# Nanobody substitutions against UPF0225 protein Deima_1782

The target was the bacterial UPF0225 protein Deima_1782.

Target sequence: MSTFSASTYPPFKPCPCGSGRSYSACCAPRHDGSRPAETAEALMRSRYSAYVLNIEPYIRASWHPDTCPEDLLLNDGTKWLSLKITGTEAGGPDDERGTVSFDAMYHLHGRKRRLRERSEFTRLNGAWVYVDGVIS

Starting nanobody, numbered sequentially: QVQLVESGGGLVQPRGSLRLSCAASGFSIKYFDMSWYRQAPGKEREMVSTIDPDGSYINYSDSVKGRFTISRDNAKNTVYLHMNSLKPEDTAVYYCNAFQPRYRPWGQGTQVTVSS

Co-folded model of the target and the binder:
Amino acid sequence: MSTFSASTYPPFKPCPCGSGRSYSACCAPRHDGSRPAETAEALMRSRYSAYVLNIEPYIRASWHPDTCPEDLLLNDGTKWLSLKITGTEAGGPDDERGTVSFDAMYHLHGRKRRLRERSEFTRLNGAWVYVDGVIS
Amino acid sequence: QVQLVESGGGLVQPRGSLRLSCAASGFSIKYFDMSWYRQAPGKEREMVSTIDPDGSYINYSDSVKGRFTISRDNAKNTVYLHMNSLKPEDTAVYYCNAFQPRYRPWGQGTQVTVSS
């Protein structure tokens, strides 16, 4: 079943996740369900892109149901500027768990801000999902 | 786990004063804008005040300017709302909130009732 994105983001534009690949070659197949993320890092990048593109159904579907907030809020004035993956621990194609550390810059309330997190990911029914993270 | 706990509400007479506290656990507030909101019965939750991470930028709704003061103590992981010159229309449940960009934790709120 495809979880098609409601976004009209052009497929040949650079992927919002900053991978250097086009959206169609990077995160779009995760969003439309044709090629789910194979690693925790790929899931992290696809979730970041979903926040940039305001694809709430994907963000919820990729969040572990035990930790997903009831009041998920995307359209809050946050403008994401960049993502840098700073490290990973496990989370490969054959792993059941993994972590991804990242540094994301965003603009909110007229000021530039930084979100640094070590995020935990796990498999749920064979698919990678985000669990929670530690912000620093 | 992320938690915000409001306290300090109560029944107060008009023109009185009250101090609300919001204690955070499970994350550090020092990285985030913090806000107070309020919700009167049958009304939408409305912003009261916002304060940035270092306290250098503060915003108030027009209805509370000059009467309410927001502050934060990042070392104690706590946000405050000092309310002066209280009016019956300030009666509401008061909530604090952190502007974490993906998830907006809310507390259970604390009731403020200004008698008429």

All structures and binding effects described here were predicted rather than measured, and they may be mistaken.

## 1. Tyr31Lys and Tyr103Phe

Tyr31Lys in CDR1 and Tyr103Phe in CDR3 were computed to be unfavorable relative to the starting nanobody, which remained the incumbent. Binder Tyr31 had rested against target Ser136, and Tyr103 against target Pro69. The substitutions exchanged one ring for a flexible cation and removed the hydroxyl from the other. The design could not be placed reliably on the target, leaving the cause unresolved.

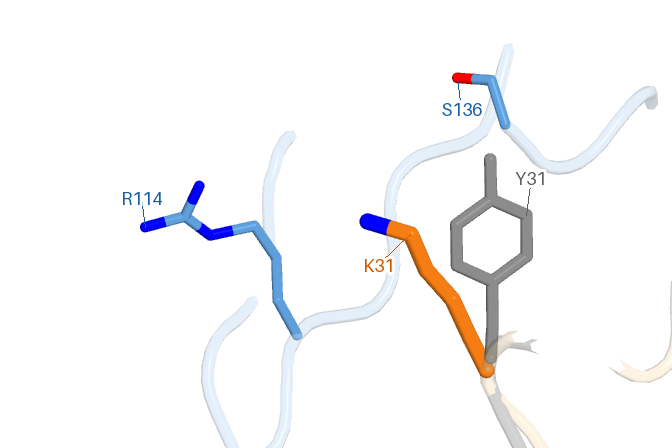
Tyr31Lys laid onto the earlier design's pose near target Arg114 and Ser136, with the old side chain gray, the new one orange and target residues blue. Each close-up shows one of several predicted models, with close polar atoms joined by dashes; the description keeps to bonds found in a majority of the models.

## 2. Arg102Gly and Tyr103His

The CDR3 pair Arg102Gly and Tyr103His was also computed to be unfavorable. Binder Arg102 had packed against Tyr51 in a target helix and formed a salt bridge with Glu117 on a target strand. Glycine can do neither, and histidine offers target Pro69 a smaller ring. Either loss may have mattered, but no dependable pose emerged.

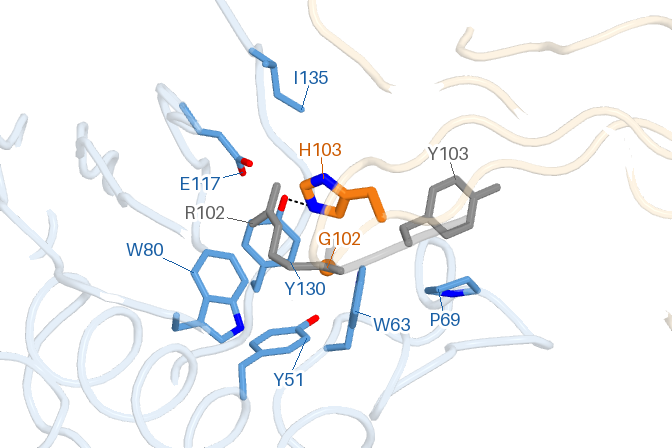
Arg102Gly and Tyr103His with target residues including Tyr51, Pro69 and Glu117.

## 3. Phe32Trp and Tyr57Trp

Together, Phe32Trp in CDR1 and Tyr57Trp in CDR2 were computed to be favorable, giving a new incumbent. Binder Phe32 had lacked a consistent target contact, whereas Trp32 just reached target Ile135. Tyr57 had only grazed target Arg111, but Trp57 lay against both it and target His109. Binder Tyr103 also gained a hydrogen bond to target Tyr130. The broad indole suits histidine and arginine neighbors and plausibly helped, although neither tryptophan was tested alone.

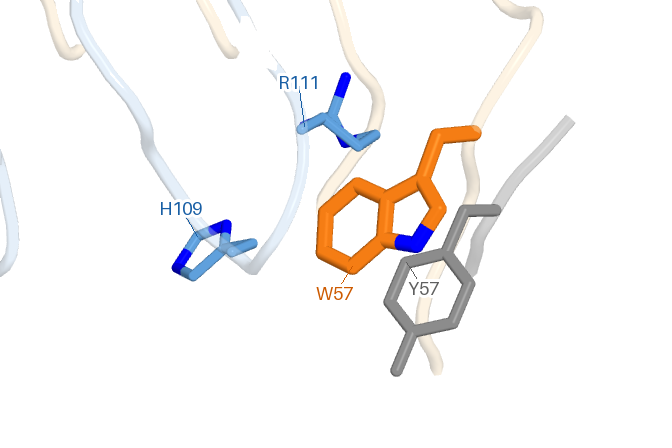
Tyr57Trp with target His109 and Arg111.

## 4. Trp57Tyr and Phe99Tyr

Combining the reversion Trp57Tyr with Phe99Tyr in CDR3 was computed to be strongly unfavorable. In the incumbent, Trp57 covered target His109 and Arg111, while Phe99 sat against target Leu73, Asp76 and Leu108. The smaller ring at 57 or the added hydroxyl beside the leucines could have been responsible, but the pose was too uncertain to tell.

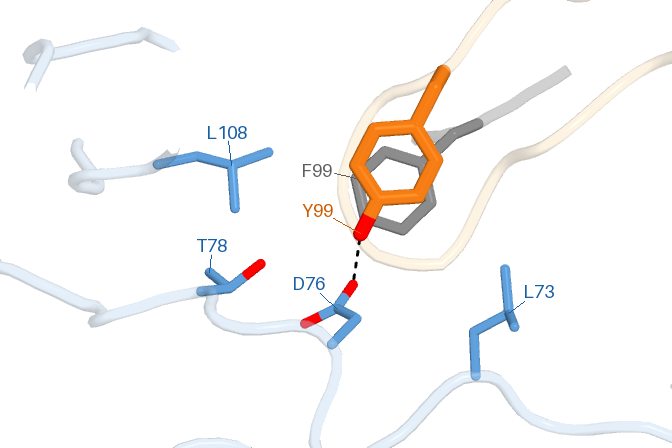
Phe99Tyr with target Leu73, Asp76, Thr78 and Leu108.

## 5. Pro101Gly and Arg102Ile

With Pro101Gly and Arg102Ile in CDR3, the computed effect was markedly unfavorable. Binder Pro101 had nestled against target Thr78, Trp80 and Tyr106. Glycine removes that ring and loosens the backbone, while isoleucine cannot pair with target Glu117 as Arg102 did. No reliable pose was obtained, so these explanations rest on chemistry alone.

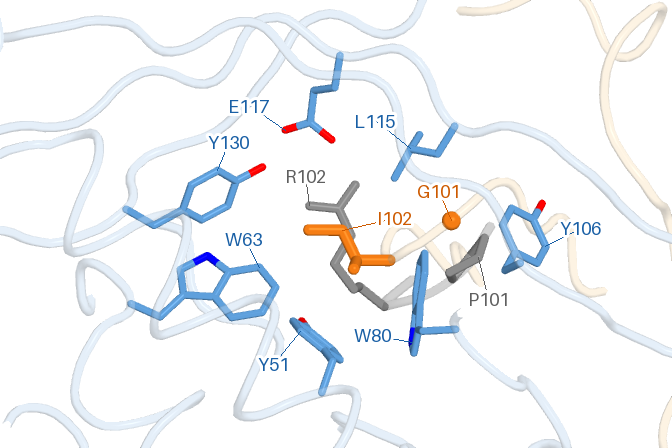
Pro101Gly and Arg102Ile with target residues including Tyr51, Trp80, Tyr106 and Glu117.

## 6. Asp33Glu and Phe99Tyr

Asp33Glu in CDR1, paired with Phe99Tyr, was computed to be highly unfavorable. Binder Tyr99 kept the phenylalanine's packing and added hydrogen bonds to target Asp76 and Thr78. However, the longer Glu33 bonded to target His109, giving up the salt bridge between Asp33 and target Arg113. Binder Arg102 also came near the like-charged target Arg47, and Tyr31 lost contact with target Ile135. Poorer charge matching may have outweighed the new hydrogen bonds.

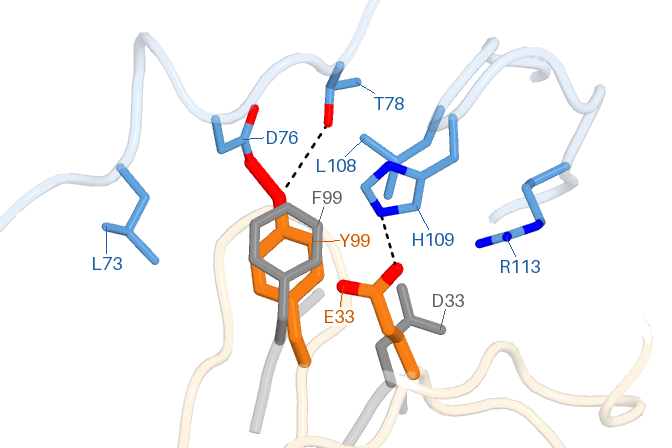
Asp33Glu and Phe99Tyr with target residues including Asp76, Thr78, His109 and Arg113.

## 7. Tyr31Leu and Pro101Asp

The design carrying Tyr31Leu and Pro101Asp was computed to be unfavorable by a wide margin. Binder Tyr31 had packed against target Ile135 and Ser136, and Pro101 against the patch around target Trp80. Leucine remains hydrophobic, whereas aspartate would bring a charge to a largely aromatic surface. That mismatch was a plausible cause, though the new contacts could not be established.

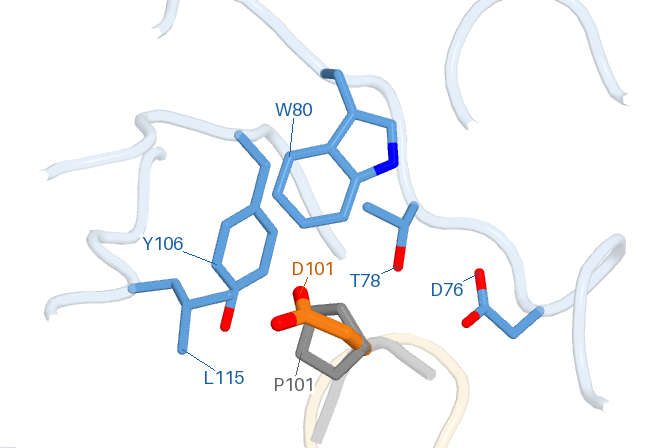
Pro101Asp laid onto the earlier design's pose near target Asp76, Thr78, Trp80 and Tyr106.

## 8. Trp57Tyr and Arg102Phe

Trp57Tyr with Arg102Phe was computed to be strongly unfavorable. The first shrank the ring facing target His109 and Arg111. The second kept a flat group that might meet target Tyr51 but removed the charge complementing target Glu117. Without a trustworthy pose, their contributions could not be distinguished.

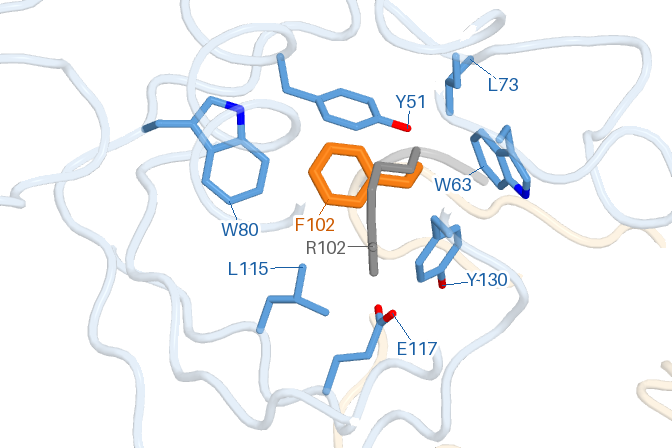
Arg102Phe with target residues including Tyr51, Trp80 and Glu117.

## 9. Tyr103Val and Arg104Trp

For the CDR3 substitutions Tyr103Val and Arg104Trp, the computed result was very unfavorable. In the incumbent, Tyr103 leaned on target Trp63 and hydrogen-bonded to target Tyr130, while Arg104 lay against target Leu73. Valine lacks tyrosine's reach and hydroxyl, and tryptophan is bulkier and stiffer than arginine. The binder's position was again uncertain, so neither explanation could be confirmed.

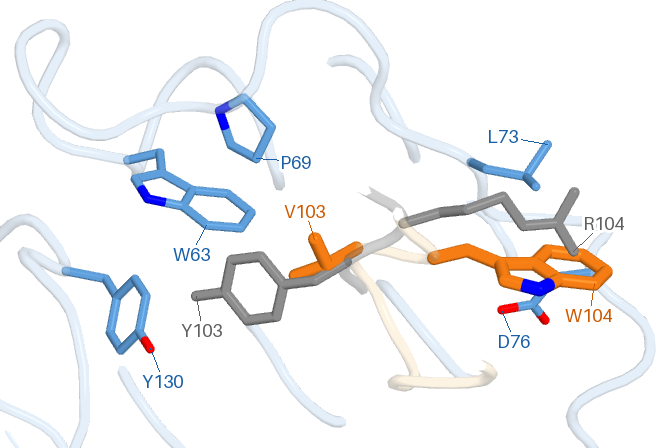
Tyr103Val and Arg104Trp with target residues including Trp63, Leu73 and Tyr130.

## 10. Arg102Trp and Tyr103Ile

Arg102Trp and Tyr103Ile were computed to be markedly unfavorable. Binder Trp102 packed broadly against target Tyr51, Trp80, Phe102 and Leu115, but replaced the salt bridge to target Glu117 with a hydrogen bond. Ile103 met target Glu117 and Ile135, abandoning the tyrosine's contacts with target Trp63 and Tyr130. The extra packing apparently did not compensate for the lost polar interactions.

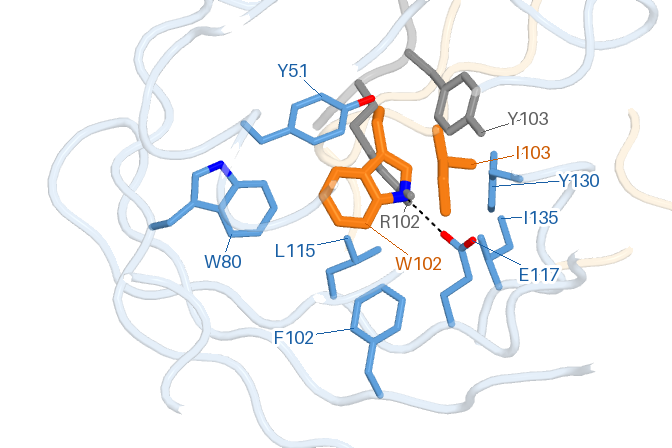
Arg102Trp and Tyr103Ile with target residues including Tyr51, Trp80, Glu117 and Tyr130.

## 11. Phe99Glu and Gln100Arg

Phe99Glu and Gln100Arg in CDR3 were computed to be favorable, and both entered the incumbent. The pose shifted, with position 99 leaving target Leu73, Asp76 and Leu108. Glu99 packed against target His109 and Arg113, hydrogen-bonded to His109 and made a backbone hydrogen bond to target Tyr106. Gln100 had packed against target Ile135, whereas Arg100 only brushed target Asp76, Tyr106 and Leu108.

Elsewhere, binder Asp33 took over from Asp52 in pairing with target Arg111, Trp32 reached target Leu115, and Tyr31 bonded to the backbone of target Ile135. Binder Pro53 and Trp57 lost contact with target Arg113 and His109, respectively. An acid suits this basic region, but the gain belonged to the pair and its rearranged interface.

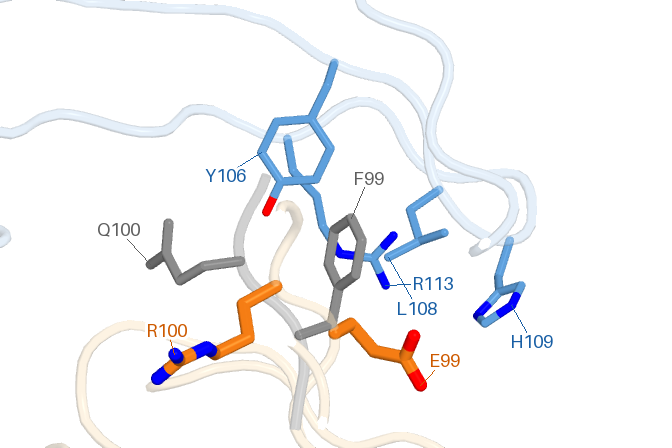
Phe99Glu and Gln100Arg, with the old binder laid onto the new pose, near target Tyr106, Leu108, His109 and Arg113.

## 12. Trp32Phe and Arg102Gly

Introducing Trp32Phe with Arg102Gly was computed to be highly unfavorable. Binder Phe32 retained target Ile135 but no longer reached Leu115. Gly102 made only glancing contacts, forfeiting the arginine's packing against target Tyr51 and Trp80 and its salt bridge to Glu117. Binder Tyr31, Glu99 and framework Tyr37 each lost a hydrogen bond, suggesting a wider loosening despite a restored salt bridge from binder Asp52 to target Arg111.

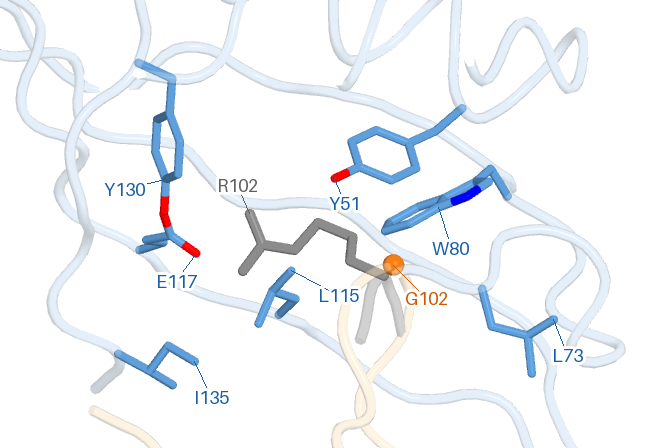
Arg102Gly with target residues including Tyr51, Trp80 and Glu117.

## 13. Arg100Gly and Tyr103Thr

The computed effect of Arg100Gly and Tyr103Thr was strongly unfavorable. Position 100 had little direct contact to lose. Binder Thr103 still touched target Pro69 but lacked the tyrosine's packing and hydrogen bond with target Asp71, probably because it was too short. Framework Tyr37 and Met47 also disengaged from target His109, and binder Asp52 replaced Asp33 opposite target Arg111. Added glycine flexibility may have contributed.

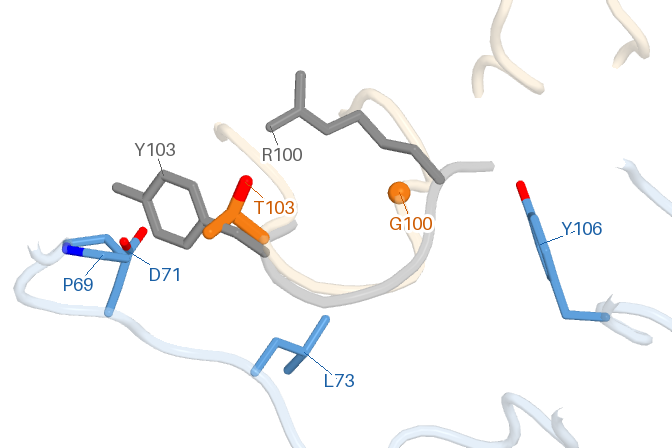
Arg100Gly and Tyr103Thr with target Pro69, Asp71, Leu73 and Tyr106.

## 14. Tyr31Val and Pro53Lys

Tyr31Val, together with Pro53Lys in CDR2, was computed to be favorable and produced the next incumbent. Binder Val31 kept the packing against target Ile135 and Ser136 but lost the tyrosine's hydrogen bond to the Ile135 backbone. Neither proline nor lysine at 53 contacted the target consistently. Binder Glu99 gained a salt bridge to target Arg113, and Tyr37 gained packing against target His109. The substituted residues' own contacts did not explain the benefit, which may have been indirect.

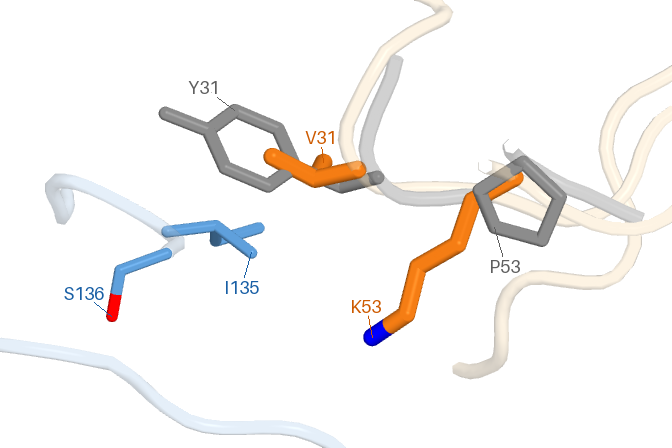
Tyr31Val and Pro53Lys with target Ile135 and Ser136.

## 15. Glu99Tyr and Arg102Gly

Glu99Tyr with Arg102Gly was computed to be unfavorable by a large margin. The pose shifted, and binder Tyr99 occupied the site around target Leu73, Asp76 and Leu108, hydrogen-bonding to target Asp76 and Thr78. Gly102 made only backbone hydrogen bonds, to target Leu73 and Asp76. The salt bridges from 99 to target Arg113 and from 102 to target Glu117 disappeared, and binder Lys53 approached the like-charged Arg113. Lost charge complementarity was a likely cause.

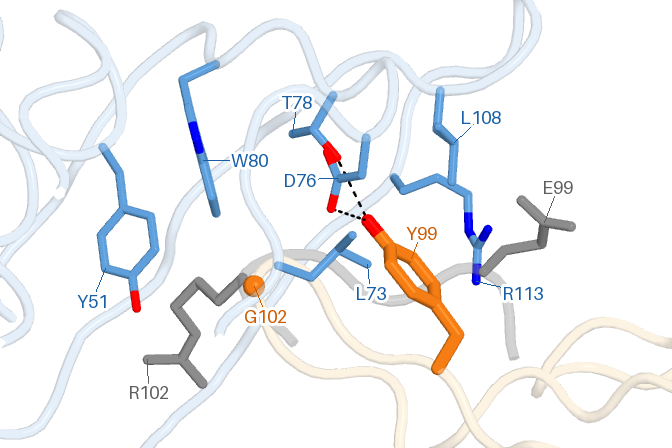
Glu99Tyr and Arg102Gly with target residues including Tyr51, Leu73, Asp76 and Arg113.

## 16. Trp32Gly and Arg104Lys

Trp32Gly and Arg104Lys were computed to be very unfavorable. Removing the binder's indole eliminated its packing against target Leu115 and Ile135. Lys104 kept its positive charge and settled against target Leu73, whereas Arg104 had only skimmed target Asp76, Leu108 and His109. Binder Tyr37 and Glu99 also lost packing against His109. The missing tryptophan seemed the likelier cause, although it was not isolated.

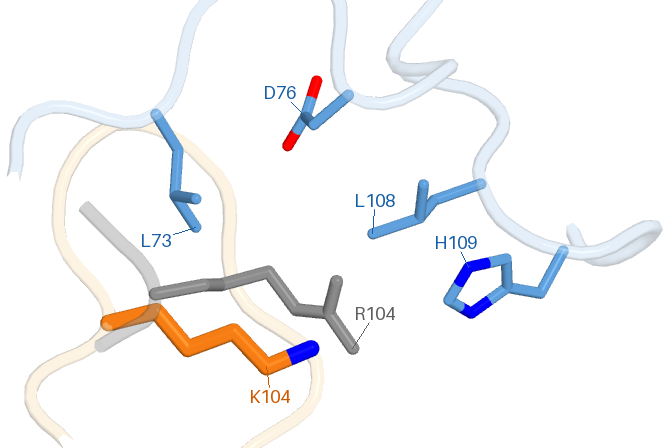
Arg104Lys with target Leu73, Asp76, Leu108 and His109.

## 17. Arg100His and Arg102Phe

For Arg100His with Arg102Phe, the computed outcome was markedly unfavorable. In a shifted pose, binder His100 engaged more closely than Arg100 had, packing against target Leu115 and Ile135 and hydrogen-bonding to target Glu117. Binder Phe102 lay among target Met44, Tyr48, Tyr51, Trp80, Phe102 and Leu115, but could not form the Glu117 salt bridge. Binder Val31, Tyr37 and Glu99 all lost packing. As in design 10, broader hydrophobic contact apparently failed to offset the losses.

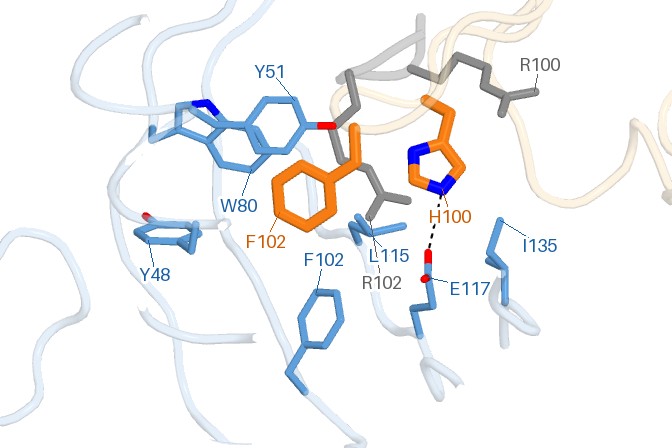
Arg100His and Arg102Phe with target residues including Tyr51, Trp80, Leu115 and Glu117.

## Final design and target preferences

Design 14 was the best overall, carrying Tyr31Val, Phe32Trp, Pro53Lys, Tyr57Trp, Phe99Glu and Gln100Arg. It was computed to be far more favorable than the starting nanobody, with a confidently modelled interface.

Final sequence: QVQLVESGGGLVQPRGSLRLSCAASGFSIKVWDMSWYRQAPGKEREMVSTIDKDGSWINYSDSVKGRFTISRDNAKNTVYLHMNSLKPEDTAVYYCNAERPRYRPWGQGTQVTVSS

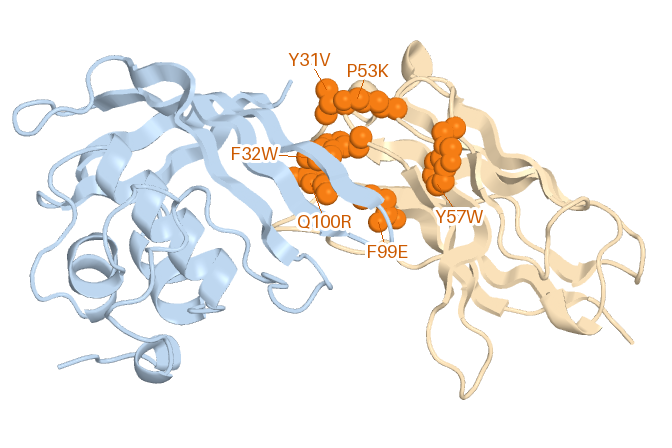
The final complex, with the target pale blue, the binder pale orange and side chains that differ from the start as orange spheres.

Because substitutions came in pairs, preferences at individual positions remained inferences. The predictions favored a CDR3 with proline at 101 against target Thr78, Trp80 and Tyr106, arginine at 102 pairing with target Glu117 beside Tyr51 and Trp80, and tyrosine at 103 reaching target Pro69 and Asp71. Every design that replaced one of these was computed to be unfavorable.

At the target's basic patch, the predictions favored binder Asp33 opposite Arg111 and Arg113, Glu99 opposite Arg113 and His109, and Trp57 against Arg111, with framework Tyr37 and Met47 contacting His109. Target Leu115 and Ile135 suited a large aromatic at binder position 32, while a compact valine sufficed at 31. Lys53 and Arg100 were retained without a clear direct role.

The predictions argued against glycine at binder positions 32 and 100 to 102, tyrosine at 99, and like charges near the target's arginines. They also disfavored trading the Arg102 salt bridge for aromatic bulk, even where packing increased.